Student: This site on a bacterial proteasome beta subunit mixes charged side chains with exposed nonpolar ones across helices and strands. How can a binder cover the greasy parts while satisfying polar groups that would otherwise face water?

The target sequence is: MTLAVAIKAVDAIVVAADSRGTIGDPRGLTAVNDTQRKLFQFGNCGLAIAGASEMALAIIDEFGRQGLNQPQDVDAAVAAFAQAAIWSDNWYRGIPTAQRPGALFILGGYRTVGGQSVPLVFLLNSNTAFAPQLANAYPMMAGVPQYAVYLSHRYYDPSMSGDNAAALAEYVISETASQDPKVGGPVKIAKVTPQGYQELTDAQVKALQRRNQTLNKKLKTFFTK

The starting 63-residue minibinder is: SEPLTRAEFAYHAARGIPVSDEDFEYQLRYAEENGFPFLKEGIENRRALSRSLKRFFLRLFRR

Tutor: We can compare each mutant with the baseline, the best design so far. All structures and binding changes here are computed, with no measurement to confirm them. Initially, binder helix 3 lies along the target helix bearing E54, L57 and D61 and reaches the strands around I23 and N33. Binder helix 1 meets target W91 and Y92.

Student: What does the binder swap L53->K do?

Tutor: It is predicted to impair binding severely. In helix 3, leucine rests against target I23, D25, L29, T30 and A31. Lysine trades that for a salt bridge to D25, and the binder shifts. The charge pair apparently cannot replace the nonpolar coverage.

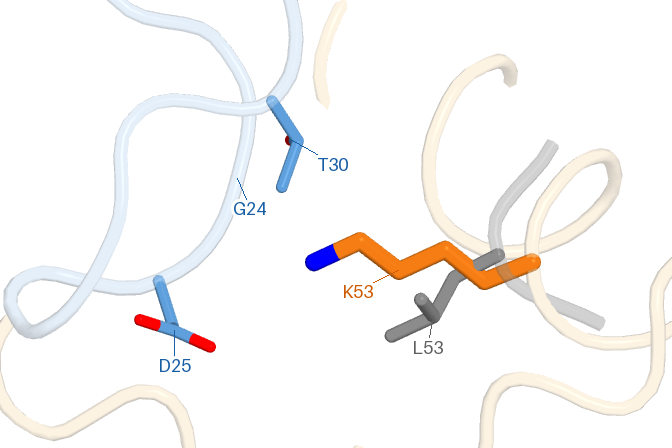
L53->K beside target G24, D25 and T30, with the old side chain gray, the new one orange and target residues blue. Only one of the repeated predictions is pictured each time, with dashes for its possible hydrogen bonds; only those that persist from model to model count as bonds in the text.

Student: And F38->L/S50->K/F57->V, all in helix 3?

Tutor: This is computed to be favorable and becomes the baseline. Binder L38 keeps phenylalanine's contacts with target F40, L57, I60 and D61, including the backbone hydrogen bond to D61, but leaves R37. Position 50 only grazes target I23 either way, while V57 keeps target R27 and loses L29. No single swap can take the credit.

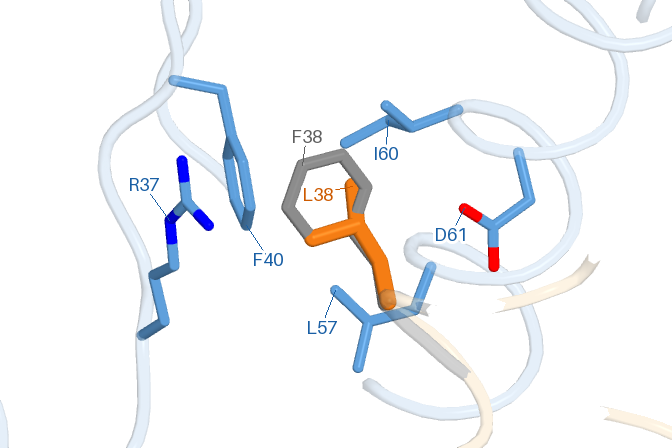
F38->L among target R37, F40, L57, I60 and D61.

Student: What about R6->W/F36->K/E41->D?

Tutor: The predicted effect is strongly negative. In the baseline, R6 in helix 1 lies against target W91, loop residue F36 meets target D61 and R65, and E41 in helix 3 skims target R37. The mutant cannot be placed reliably, so its contacts are unknown.

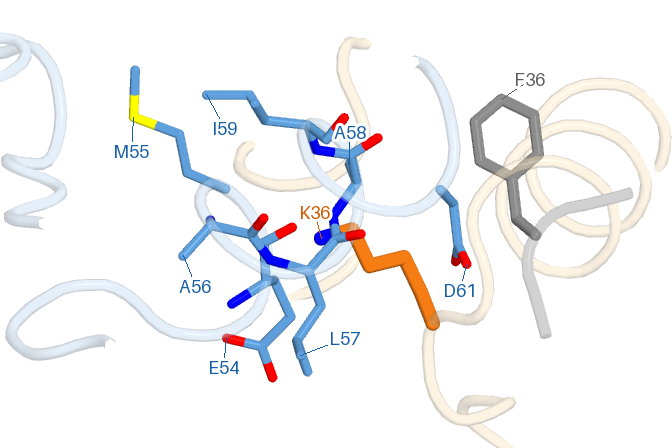
F36->K overlaid on the baseline pose, near target A58 and D61.

Student: How does N45->L fare?

Tutor: It is predicted to be very damaging. This helix 3 asparagine hydrogen-bonds to target N33, T35 and Q36. Leucine is similar in size but its side chain cannot make those bonds, which may explain why no convincing complex emerges.

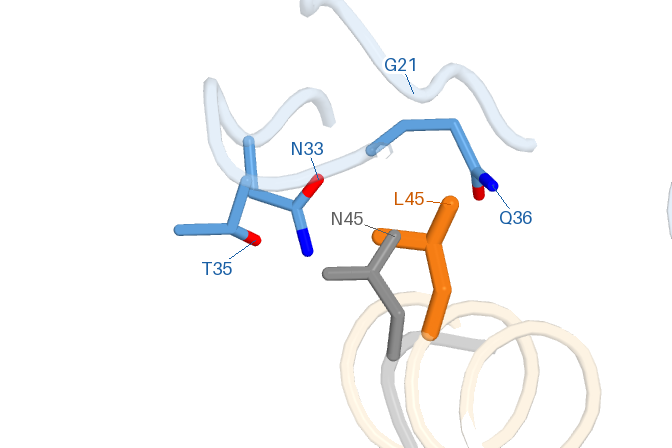
N45->L overlaid on the baseline pose, with target G21, N33, T35 and Q36.

Student: What happens with A13->H/R15->W/L38->N?

Tutor: The combination is computed to be unfavorable. In helix 1, H13 gains a hydrogen bond to target E54, and W15 preserves arginine's contacts with target Q99. Binder N38 hydrogen-bonds to target R37 and D61 but gives up F40 and I60. That lost nonpolar packing may outweigh the new bonds, though the swaps are not separated.

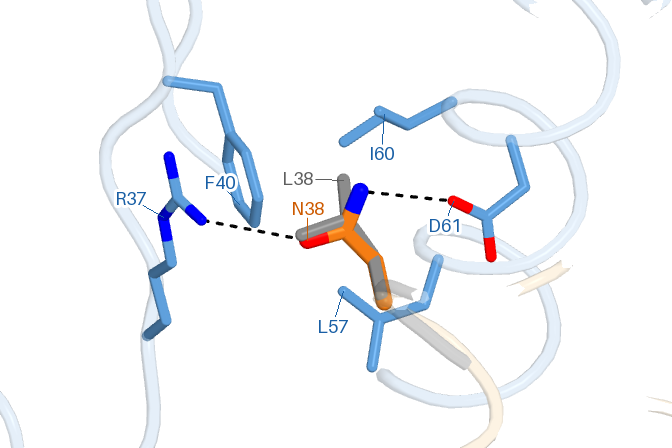
L38->N with target R37, F40, L57, I60 and D61.

Student: And A13->I alone?

Tutor: It is predicted to improve binding and joins the baseline. Alanine hardly reaches target E54, whereas isoleucine packs against it, plausibly using the carbon stretch of the glutamate. Elsewhere, binder R46 gains hydrogen bonds to target S53 and the T22 backbone, and binder P18 meets target P26, although binder L53 loses some packing.

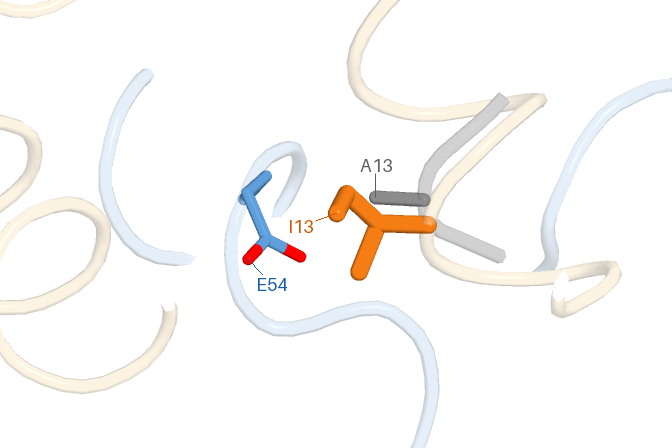
A13->I next to target E54.

Student: What does L39->W do?

Tutor: It is computed to be highly unfavorable. This helix 3 leucine sits against target E54 and A58, with its backbone hydrogen-bonded to D61. The mutant has no dependable placement; perhaps the indole is too bulky where the two helices meet.

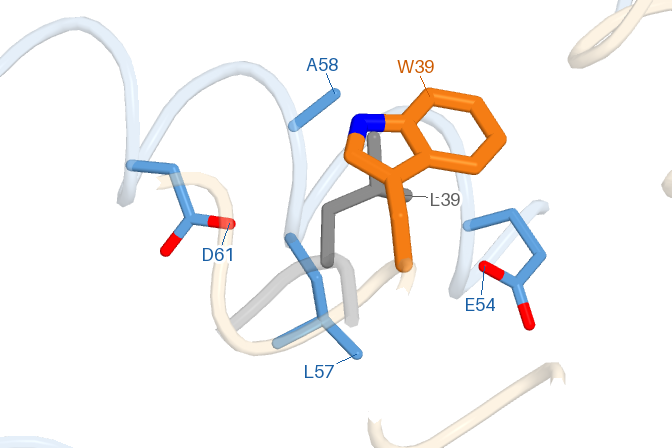
L39->W with target E54, L57, A58 and D61.

Student: How about F9->Y/L38->F/E41->N?

Tutor: Together they are predicted to impair binding greatly. Beforehand, F9 in helix 1 touches target E54, L38 covers the patch around target F40, and E41 is marginal. No trustworthy arrangement remains to explain the loss. Phenylalanine occupies position 38 in the starting design, so it can fit there.

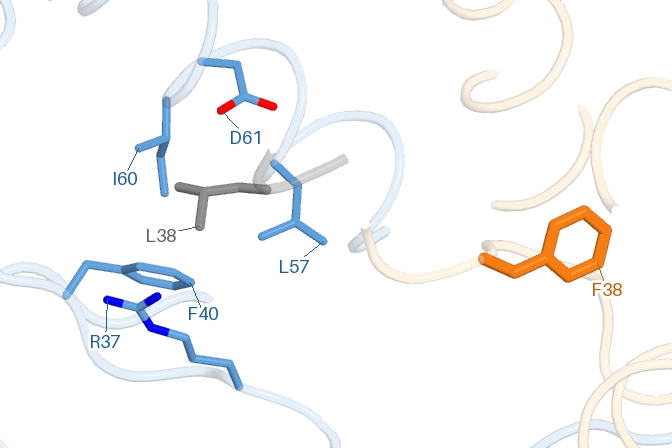
L38->F overlaid on the baseline pose, near target F40, L57 and I60.

Student: And F36->V/N45->S/L49->P?

Tutor: The predicted effect is sharply negative, with no clear binding geometry. The swaps remove the ring lying on target A58, D61 and R65, the amide bonding to N33 and T35, and a helix 3 leucine spanning the target strands. Proline may also disrupt that helix.

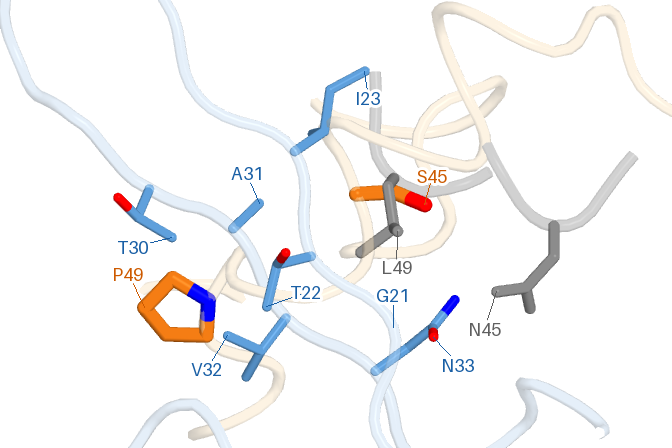
L49->P/N45->S overlaid on the baseline pose, near target I23, A31 and N33.

Student: What about L49->E by itself?

Tutor: That is predicted to be damaging. Leucine covers target G21, T22, I23, A31, V32 and N33. Glutamate retains only I23 and N33, and hydrogen-bonds to N33 while binder N45 loses its own bond there. Broad nonpolar coverage seems to suit these strands better.

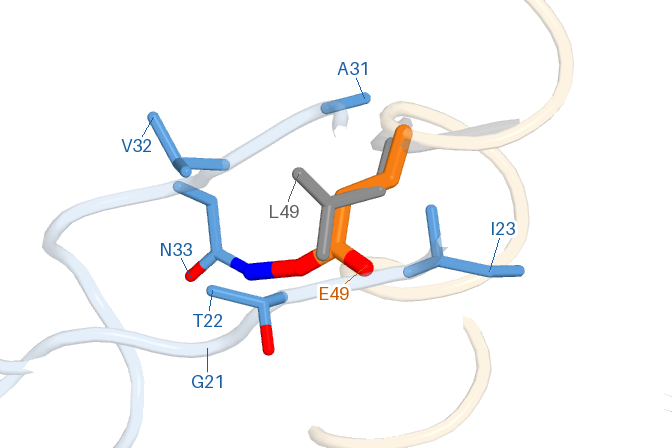
L49->E against target G21, T22, I23, A31, V32 and N33.

Student: How does P18->Y/L38->F/L49->Q compare?

Tutor: It is computed to be strongly unfavorable. In the binder loop, Y18 loses proline's contact with target P26. Binder F38 adds target R37, while Q49 hydrogen-bonds to target N33 but releases T22, A31 and V32. Helix 1 also loses some packing, so the cost may be spread around.

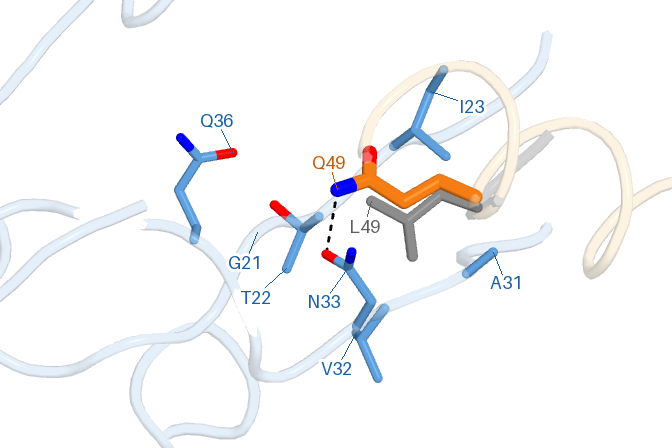
L49->Q near target G21, I23, A31 and N33.

Student: And F36->Y/P37->E/A48->L?

Tutor: This mutant is predicted to be severely damaging, and its placement is uncertain. In the baseline, F36 and neighboring P37 in helix 3 both touch target D61, while A48 has no lasting contact. Glutamate near D61 could be repelled, but that is conjecture.

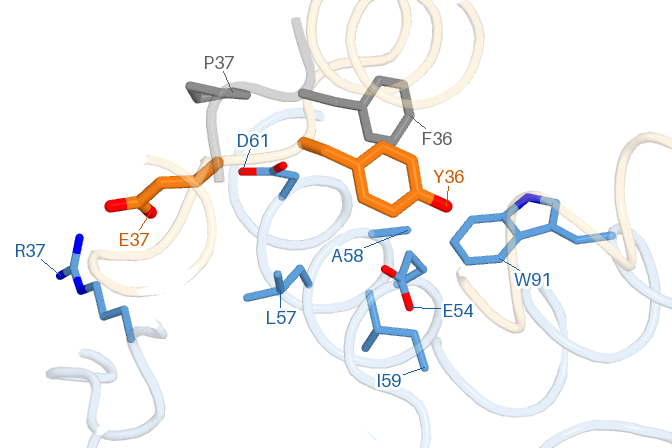
F36->Y/P37->E overlaid on the baseline pose, near target A58 and D61.

Student: What follows from L38->K/L39->Y/R46->H?

Tutor: A large negative effect is predicted, without a credible complex. Both leucines facing the target helix are replaced, as is the helix 3 arginine that forms a salt bridge with target E54. Histidine, shorter and mostly neutral, is unlikely to reproduce that pairing, though any of these swaps could contribute.

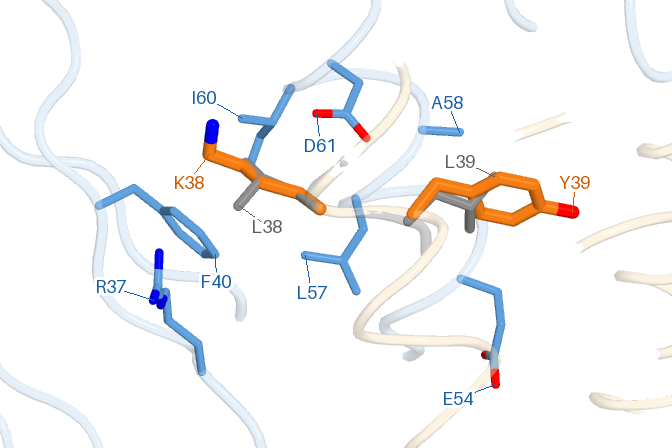
L38->K/L39->Y with target F40, E54, L57, A58, I60 and D61.

Student: What about L39->I/G42->E/R46->Q?

Tutor: It is predicted to impair binding substantially. Binder I39 keeps leucine's contacts and adds target L57. In helix 3, E42 packs against that same residue, which glycine only brushes, and hydrogen-bonds to target S53. However, Q46 loses arginine's links to target T22, S53 and E54. Removing a positive charge while adding a negative one near E54 is a plausible cause.

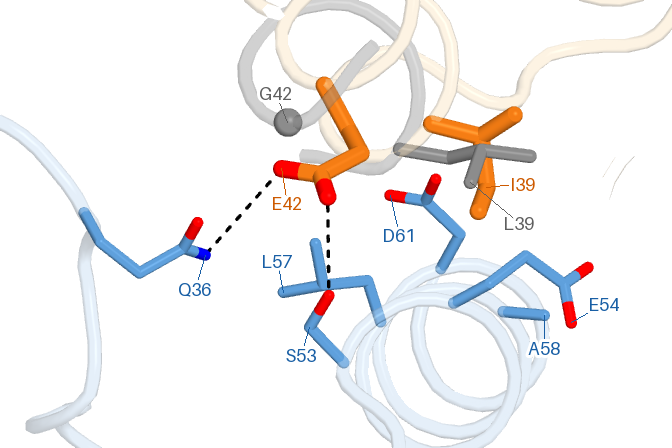
L39->I/G42->E near target S53, E54, L57 and A58.

Student: And R6->S/L39->E/L53->H?

Tutor: This is computed to be very unfavorable. The original residues meet target W91, the E54 and A58 surface, and the strand patch around L29, respectively. Glutamate would bring acid close to acid, but the new arrangement is too uncertain to assign blame.

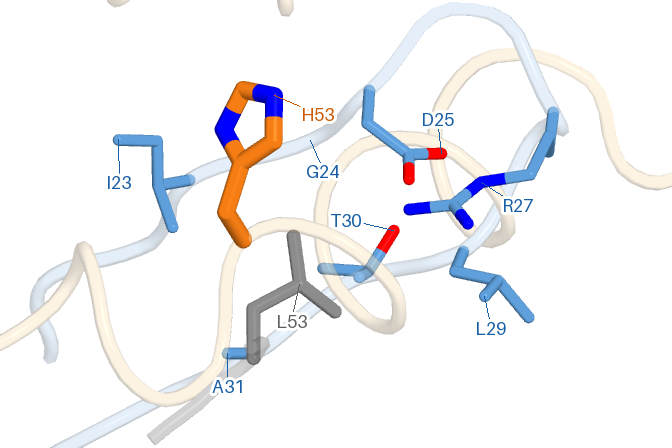
L53->H overlaid on the baseline pose, near target D25, L29 and A31.

Student: Which design comes out best overall?

Tutor: The one carrying A13->I/F38->L/S50->K/F57->V, which together are predicted to improve binding greatly over the start.

Its sequence is: SEPLTRAEFAYHIARGIPVSDEDFEYQLRYAEENGFPLLKEGIENRRALKRSLKRFVLRLFRR

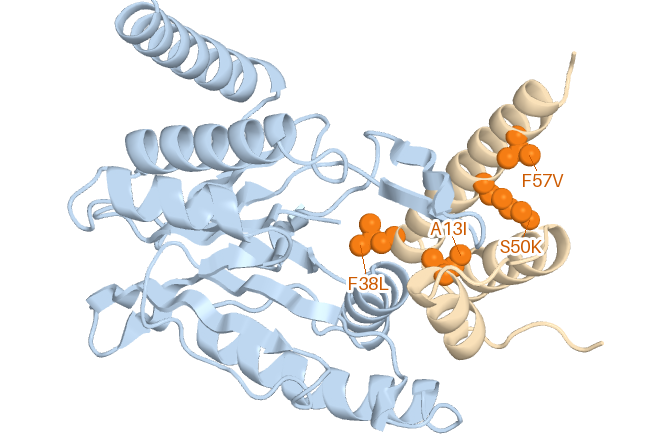
The final complex, with the target pale blue, the binder pale orange and side chains that differ from the start as orange spheres.

Student: So what does this target want from a binder?

Tutor: The predictions favor a helix 3 with moderately sized nonpolar side chains: L38 and L39 against the target helix, their backbones bonding to target D61, and L49 and L53 over the strands. Between them, they favor an amide at binder 45 for target N33 and T35, and probably arginine at 46 for target E54. Binder I13 adds packing on E54, with F36 and the rest of helix 1 flanking the interface. The evidence for positions 36, 38 and 46 comes only from combined swaps.

They argue against charge at binder 49 or 53, a bulky ring at 39, and a greasy replacement at 45. Avoid surrendering broad packing just to gain a hydrogen bond or salt bridge.